# Mutating a minibinder against MraZ

The target was the transcriptional regulator MraZ from Alphaproteobacteria.

Target sequence: MNLFLSKFKNKIDVKGRVSIPVSFRNILLKDISQRMFCYPSLDAQAIDAGGQSLSKEIYALMDNLDPYSDERDYLSTALFGLSEELKIDNDGRVILSDALIDHAQIKDEVTFVGLGEKFQIWEPLKFESYLQQAQKKVKEQRLLLSKKNRGI

Starting binder sequence: NHHYSPEDIKEINKLLKELIKILKDVAKEIEDPNTKSFAENIAKLLKKYSKEPLSIAKYAFIALRFLIRNGFEKEAEKAAEILGKLLKILAK

Co-folded model of the target and the binder:
């Protein structure tokens, strides 16, 4: 299984064009669609991206809603219908839509972050802030576990 | 193209204002900068895309999910009610 790994930073131009890292592009081009499937991350100011399997995450969210209602069908349309399949051009670039850029508050650079079966696209400063907060939470968890093990 | 009545549009705008207020109020209580920024940005995007039905549904869902995951139970209950009312109008 080919996995999206590592972190890369690239510039994005005023039209929203950005190069996909070579290792990520190689995985996407082996996918049946040969496109970058992406949507605004539901849990962060980032873009979730990957191959066709990424659509399964949206489908799993629908399993938690009331099935067989017009409201569920409309929400499914909103989540899948506003998702984008971006063509990768001959130079390995995609054009991010204004809606994706707005959601992630991207300016003139992006950070690509591999997460295994998917990757994310972030504004670089927001990613660094997110990473610092995640590191603080891990340190706090270790401290709590240490106190518990001492029998406090 | 789906056409909403003037009464539906008025109710949508009322519900969006309520949801935006909820998000702005909880953002004041959030210490983590990224989480606070996300709440504020959801509110901004609900306002910016307030005339796009699919975007309304998406960001109202994201707002509800955000409130649940961050432990704002009372606000999440209200947001769920708002989302339900929005979806009934939008899915017509």
């Amino acid at each position: 299984m080919n996995l999206f790994l590592s972190k890369f930073k690239n510039k994005i131009d005023v039209k929203g064009r950005v190069s996909i890292p070579v290792s990520f592009r190689n995985i996407l081009l082996k996918d049946i669609s040969q496109r970058m499937f992406c949507y605004p991350s539901l849990d962060a100011q980032a873009i979730d991206a990957g191959g066709q399997s990424l659509s399964k995450e949206i489908y799993a969210l629908m399993d938690n809603l009331d099935p067989y209602s017009d409201e569920r069908d409309y929400l499914s349309t909103a989540l899948f219908g506003l998702s984008e399949e971006l063509k990768i051009d001959n130079d390995g670039r995609v054009i991010l839509s204004d809606a994706l850029i707005d959601h992630a508050q991207i300016k003139d650079e992006v950070t690509f972050v591999g997460l295994g079966e998917k990757f994310q696209i972030w504004e670089p400063l927001k990613f660094e802030s997110y990473l610092q907060q995640a590191q603080k939470k891990v340190k706090e968890q270790r401290l709590l576990l240490s106190k518990k093990n001492r029998g406090i | 193209n789906h056409h909403y009545s003037p009464e539906d549009i008025k109710e949508i705008n009322k519900l969006l204002k309520e949801l935006i207020k909820i998000l702005k109020d909880v953002a004041k209580e959030i210490e983590d900068p990224n989480t606070k920024s996300f709440a504020e940005n959801i509110a901004k995007l609900l306002k910016k895309y307030s005339k796009e039905p699919l975007s309304i549904a998406k960001y109202a869902f994201i707002a509800l999910r955000f409130l649940i995951r961050n432990g704002f139970e009372k606000e999440a209950e209200k947001a769920a009610e708002i989302l339900g009312k929005l979806l009934k109008i939008l899915a017509k």

None of these binders was made or tested, so every structure and binding effect described here is a computed prediction.

## Mutant 1: K88R

Lys88, in the binder's fourth helix, rested against the target's Glu71. For K88R, predicted binding to the target was steady, and the starting design remained the parent. Arginine preserved the positive charge but only grazed Glu71, so its larger head group apparently offered nothing extra.

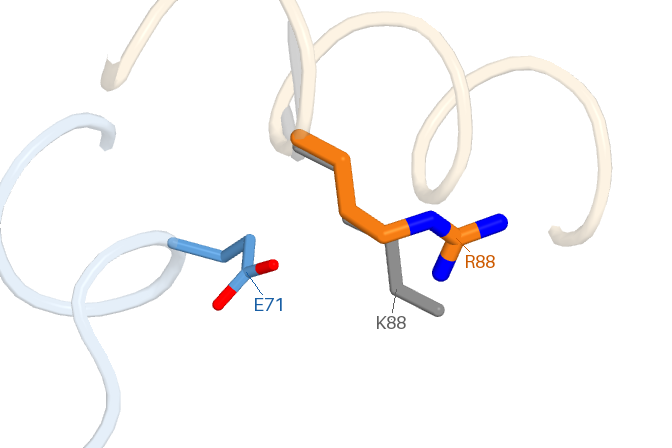
K88R beside target Glu71, with the old side chain in gray, the new one in orange and the target in blue. In every panel, a dashed line is a polar contact in that particular model; a bond that most other predictions lack is treated as absent in the text.

## Mutant 2: F38I

Phe38, in the binder's second helix, lay against the target loop from Leu42 to Gln45, and its backbone hydrogen-bonded to Gln45. The F38I change seemed to hurt predicted binding badly and was dropped. The mutant could not be placed reliably on the target, leaving its contacts unknown. A smaller, branched side chain may be unable to cover the loop as a flat ring does.

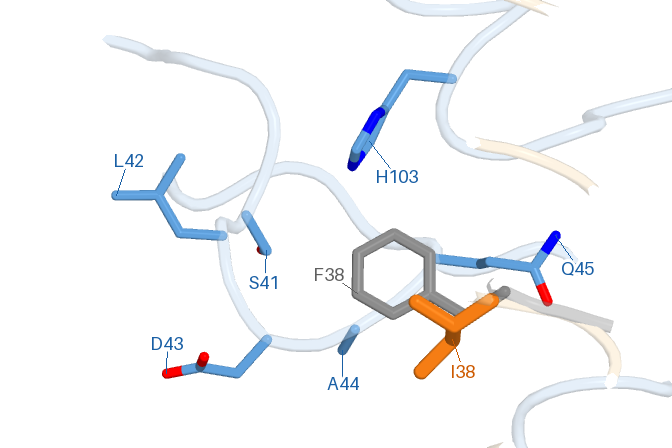
F38I with target residues Ser41 through Gln45 and His103.

## Mutant 3: L90P

Leu90, near the end of the binder's fourth helix, touched target Tyr74. With L90P, the binder was predicted to bind less tightly, so leucine stayed. Proline made no consistent target contact. Although binder Leu87 now reached Tyr74, binder Ala57 and Ala91 lost it, and binder Leu54 left target Thr77. Proline lacks the amide hydrogen that helices rely on and may have distorted the surface cradling Tyr74.

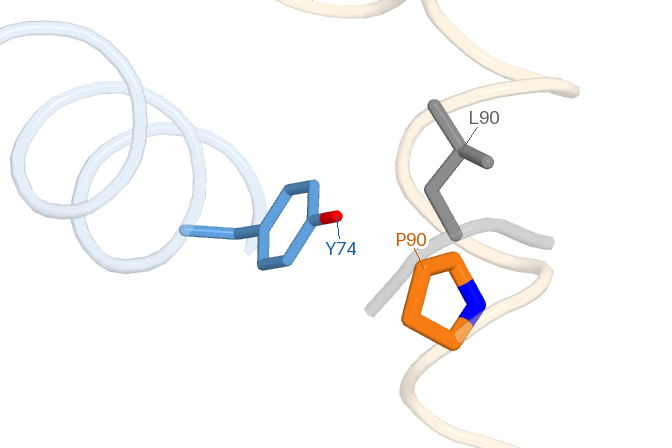
L90P next to target Tyr74.

## Mutant 4: S55P

Ser55, early in the binder's third helix, only brushed target Leu82. For S55P, computed binding was about level, and the parent was retained. Proline's contact with Leu82 was just as faint, while binder Lys58 and Tyr59 gained packing against target Pro40 and His103, respectively, to no evident benefit. Helices often tolerate proline near their beginning, which may explain the lack of a penalty.

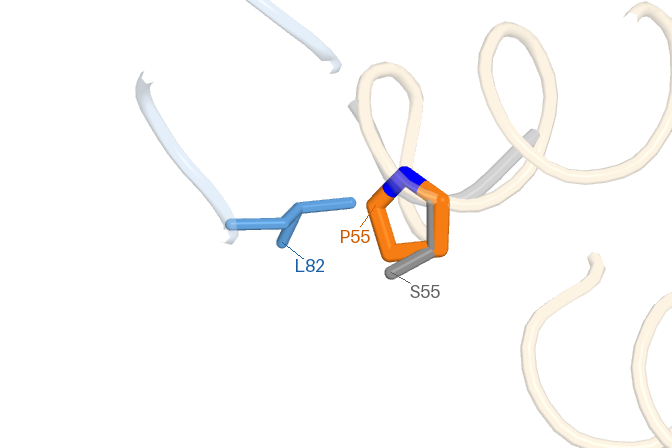
S55P near target Leu82.

## Mutant 5: S37D

Ser37, in the binder's second helix, hydrogen-bonded to target Gln45 and Lys126. The S37D change was predicted to help, and this mutant became the parent. Aspartate kept the bond to Gln45 and formed a salt bridge with Lys126. The gain probably came from placing a negative charge beside the lysine without giving up the neighboring hydrogen bond.

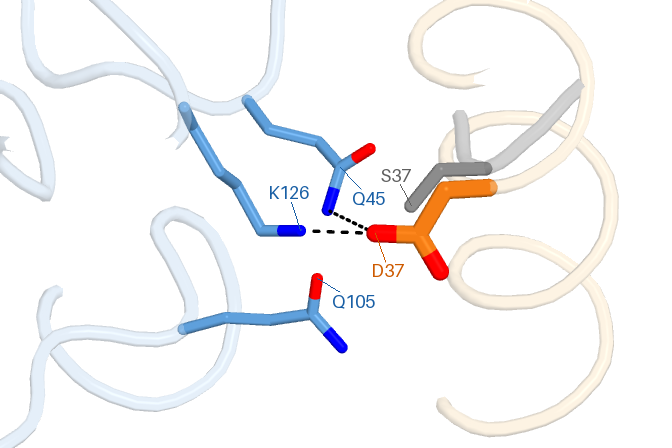
S37D with target Gln45, Gln105 and Lys126.

## Mutant 6: F38D

In the new parent, binder Phe38 covered target Asp43, Ala44 and Gln45, with its backbone still bonded to Gln45. With F38D, the modelled binder held the target far less tightly, and the mutation was discarded. Aspartate retained the backbone bond but touched only Gln45. Hydrogen bonds from binder Asp37 to target Gln45 and from binder Tyr59 to target His103 disappeared. Losing the ring likely left the loop poorly supported, and a negative charge near target Asp43 may have added repulsion.

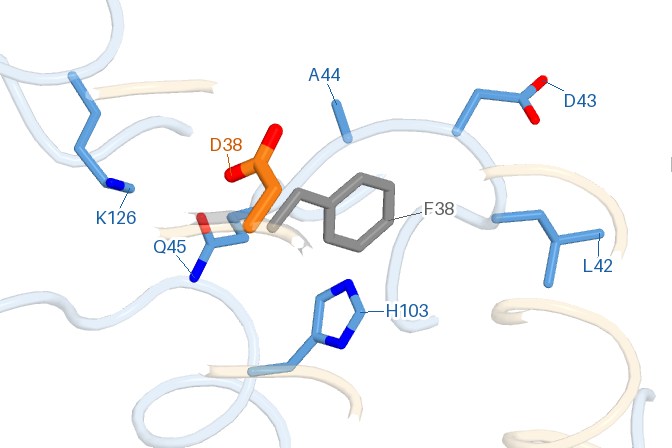
F38D with target residues Leu42 through Gln45, His103 and Lys126.

## Mutant 7: D37E

Binder Asp37 engaged target Gln45 and Lys126, and D37E lengthened it by a methylene group. Predicted binding was much lower, so aspartate stayed. Glutamate preserved the salt bridge but not the bond to Gln45. Binder Phe38 also lost its backbone bond to Gln45, and binder Tyr59 its bond to target His103. Charge alone was evidently insufficient: the longer chain may have reached the lysine only by displacing its neighbors.

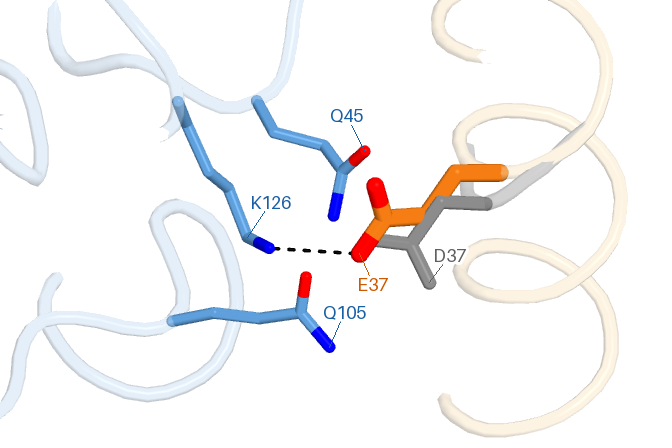
D37E beside target Gln45, Gln105 and Lys126.

## Mutant 8: S55H

Binder Ser55 still sat at the very edge of contact with target Leu82. The S55H change seemed to help in the prediction and was carried forward alongside S37D. Histidine settled against Leu82, suggesting that its ring filled space that serine could not reach while keeping the position polar.

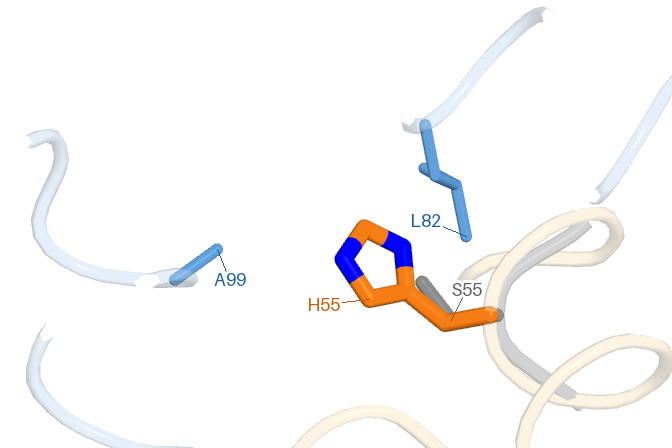
S55H with target Leu82 and Ala99.

## Mutant 9: D37H

The parent's Asp37 retained its hydrogen bond to target Gln45 and its salt bridge to target Lys126. With D37H, the binder was expected to bind far more weakly, and the parent stood. Histidine merely skimmed both partners. Binder Asn34 and Asn41 picked up contacts, but binder Leu54 and Lys58 came away from target Leu82 and Leu79, respectively. A bulky, mostly neutral ring was probably a poor substitute for a compact carboxylate.

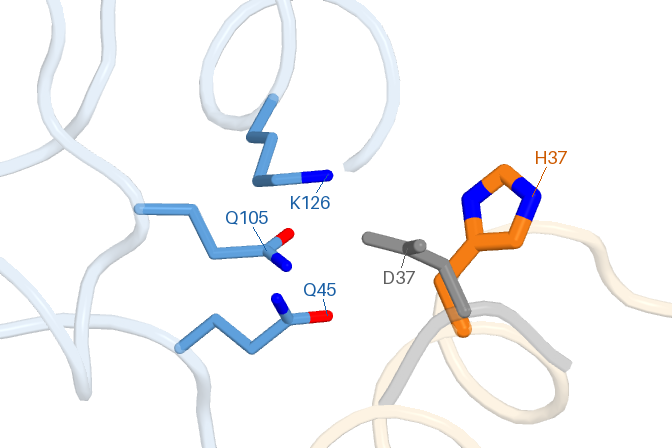
D37H near target Gln45, Gln105 and Lys126.

## Mutant 10: H55M

His55, in the binder's third helix, leaned on target Leu82. For H55M, modelled binding was lower, and histidine was kept. Methionine also reached Leu82, but binder Leu54 lost that residue, and binder Leu45 lost target His103. The flexible chain may have preserved the local contact at the expense of the surrounding fit.

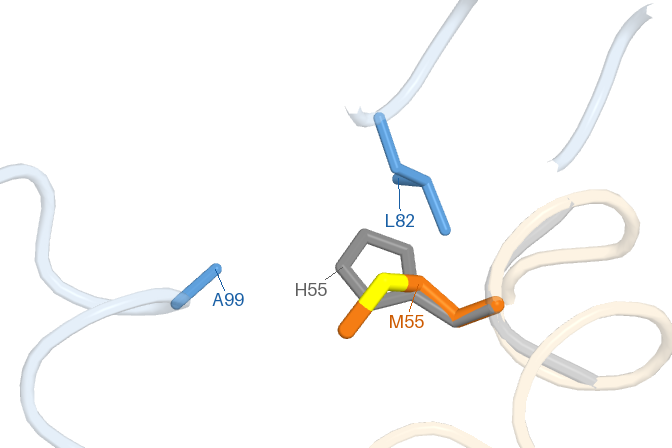
H55M beside target Leu82 and Ala99.

## Mutant 11: H55L

H55L exchanged the same binder histidine, lying against target Leu82, for a branched hydrophobic residue. The change seemed to hurt computed binding severely and was not adopted. Leucine still met Leu82, yet binder Leu45 and Tyr59 both lost their packing against target His103. Touching Leu82 was thus not enough. Histidine's flat shape or polarity may matter, although the contacts did not fully explain so large a drop.

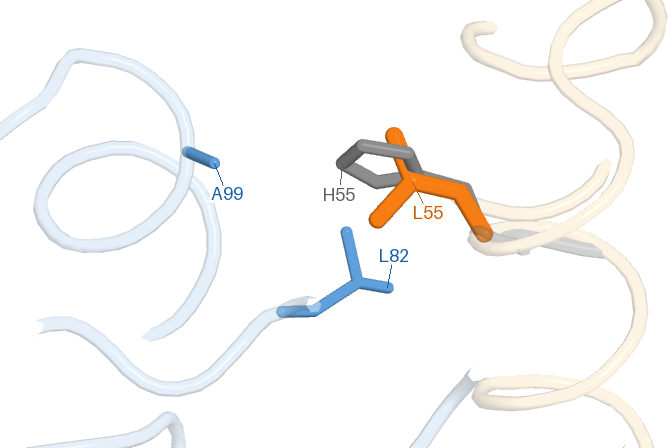
H55L near target Leu82 and Ala99.

## Mutant 12: A91S

Ala91, at the end of the binder's fourth helix, contacted target Asp70 and Tyr74. With A91S, the binder was predicted to bind about as tightly, leaving the parent unchanged. Serine kept the same partners, and elsewhere binder Asn34 gained a hydrogen bond to target Ser129. The site apparently accepted either small side chain.

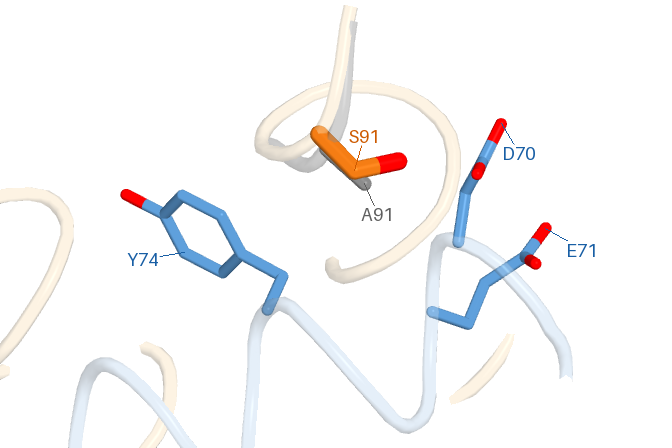
A91S with target Asp70, Glu71 and Tyr74.

## Mutant 13: K58Y

Lys58, in the binder's third helix, hydrogen-bonded to the backbone of target Pro40 and lay along target Pro40, Leu79 and Leu82. For K58Y, predicted binding was higher, and the mutant became the parent. Tyrosine maintained all these interactions and also reached target Leu42. This largely hydrophobic patch probably preferred a substantial nonpolar surface to a chain ending in a charge.

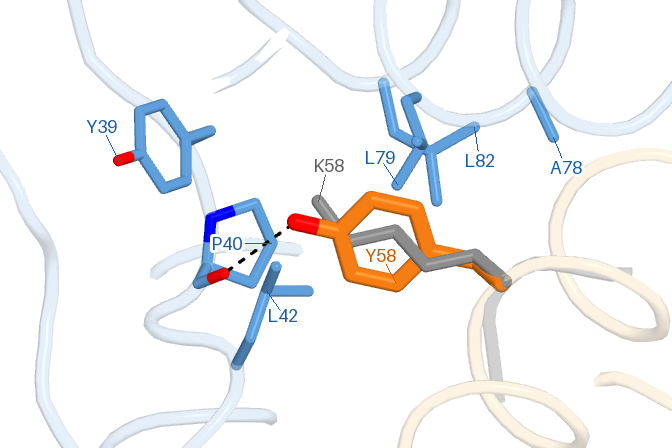
K58Y among target Tyr39, Pro40, Leu42, Ala78, Leu79 and Leu82.

## Mutant 14: D37L

Binder Asp37, still paired with target Gln45 and Lys126, was replaced by a nonpolar residue of similar shape. The D37L change was computed to hurt binding and was set aside. Leucine scarcely reached Gln45 and could form no salt bridge. Binder Leu54 and Leu87 also separated from target Leu82 and Leu75, respectively. The loss of aspartate's polar interactions was the likeliest cause.

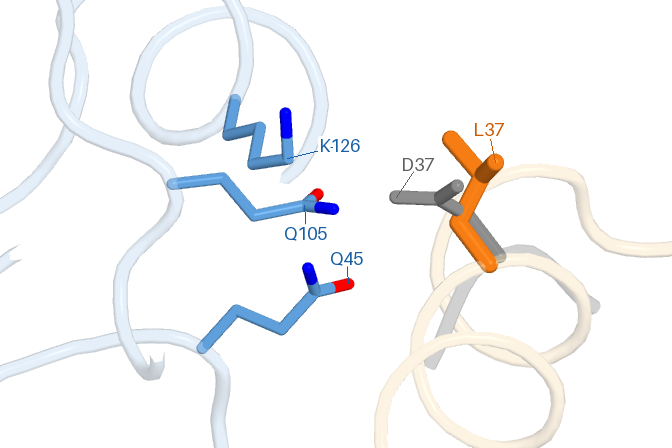
D37L with target Gln45, Gln105 and Lys126.

## Mutant 15: Y58I

Binder Tyr58 nestled among target Pro40, Leu42, Leu79 and Leu82 and bonded to the Pro40 backbone. With Y58I, the modelled binder appeared to bind about as tightly, and tyrosine was retained. Isoleucine gave up Pro40 and Leu42, kept Leu79 and Leu82, and added target Ala78. Other contacts shifted too: binder Phe61 picked up Leu42, for example, while binder Leu54 traded target Tyr74 and Thr77 for Gly81. Hydrophobic packing could apparently make up for the missing hydrogen bond.

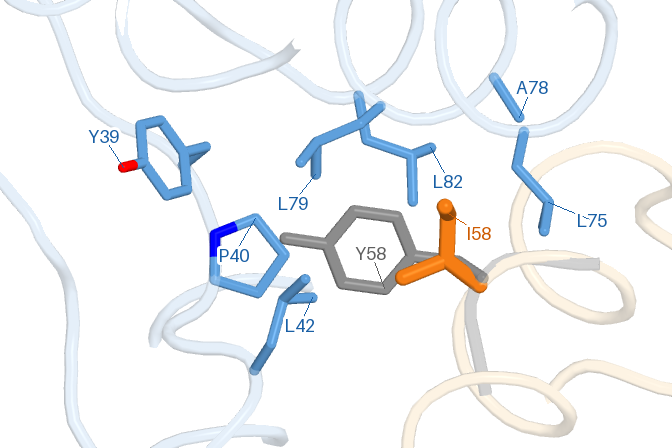
Y58I among target Tyr39, Pro40, Leu42, Leu75, Ala78, Leu79 and Leu82.

## Mutant 16: Y58A

Y58A trimmed binder Tyr58, which spanned target Pro40, Leu42, Leu79 and Leu82, to a methyl group. Predicted binding was lower, so the parent was kept. Alanine reached only Leu82. Despite some new contacts elsewhere, binder Leu54 lost Leu82 and binder Tyr59 disengaged from target His103. Alanine was probably too small to fill the patch.

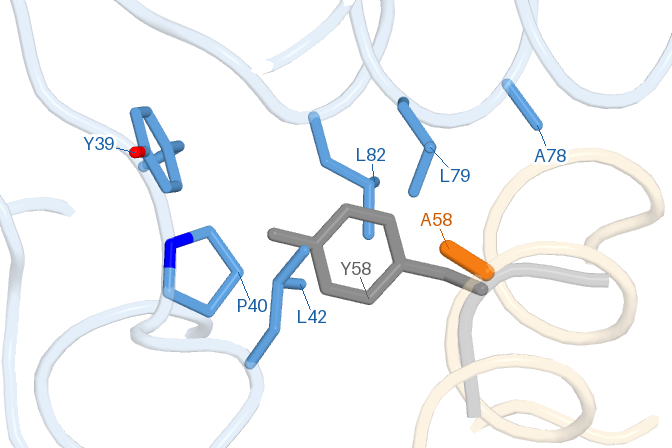
Y58A with target Tyr39, Pro40, Leu42, Ala78, Leu79 and Leu82.

## Mutant 17: Y58H

Y58H put a smaller, more polar ring where binder Tyr58 met target Pro40 and the nearby leucines. The change seemed to hurt predicted binding greatly and was rejected. Histidine contacted only target Leu82. Among other shifts, binder Leu54 lost Leu82 and binder Tyr59 no longer lay against target His103. Histidine may have fared worse than alanine because it brought polar atoms into hydrophobic surroundings while also failing to reach target Leu79.

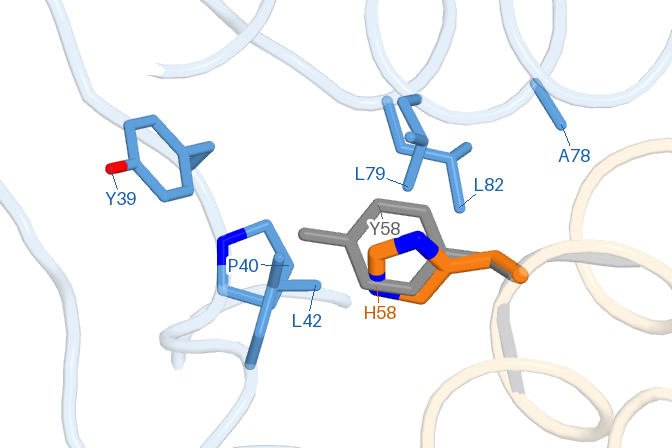
Y58H beside target Tyr39, Pro40, Leu42, Ala78, Leu79 and Leu82.

## The final design

The best design carried S37D, S55H and K58Y. It was predicted to bind far better than the starting binder, and its interface was modelled with confidence.

Final binder sequence: NHHYSPEDIKEINKLLKELIKILKDVAKEIEDPNTKDFAENIAKLLKKYSKEPLHIAYYAFIALRFLIRNGFEKEAEKAAEILGKLLKILAK

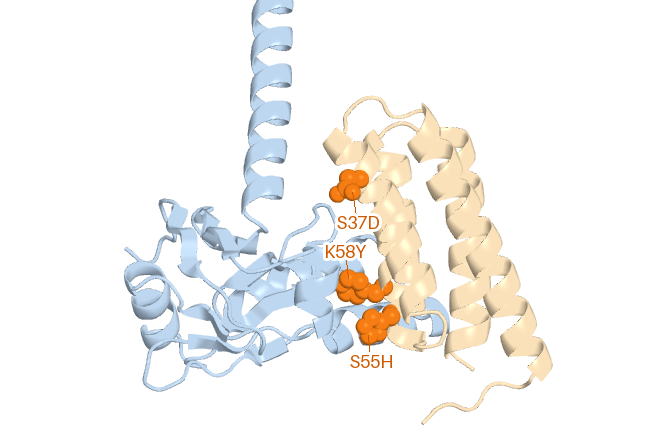
The final complex, with the target in pale blue, the binder in pale orange and the side chains changed by S37D, S55H and K58Y as orange spheres.

## What MraZ wants from a binder

On the binder's second helix, the predictions favored a short acidic side chain at position 37, where aspartate engaged both target Gln45 and Lys126. Glutamate, histidine and leucine all did worse. At position 38 they favored phenylalanine over the target loop around Ala44, and both isoleucine and aspartate were very costly.

On the third helix, they favored histidine at position 55 against target Leu82, ahead of methionine and especially leucine. Position 58 did best with tyrosine or isoleucine, each with enough hydrophobic bulk to span target Leu79 and Leu82, whereas alanine and histidine fell short.

On the fourth helix, positions 88 and 91 tolerated conservative mutations, but the predictions argued against proline in place of Leu90, beside target Tyr74.

The final model also paired binder Arg65 and Arg69 with target Asp43, and binder Lys48 with target Asp102, while binder Leu54, Phe61 and Ile62 supplied hydrophobic contacts. These positions were never mutated, so their importance remained an inference from the structure.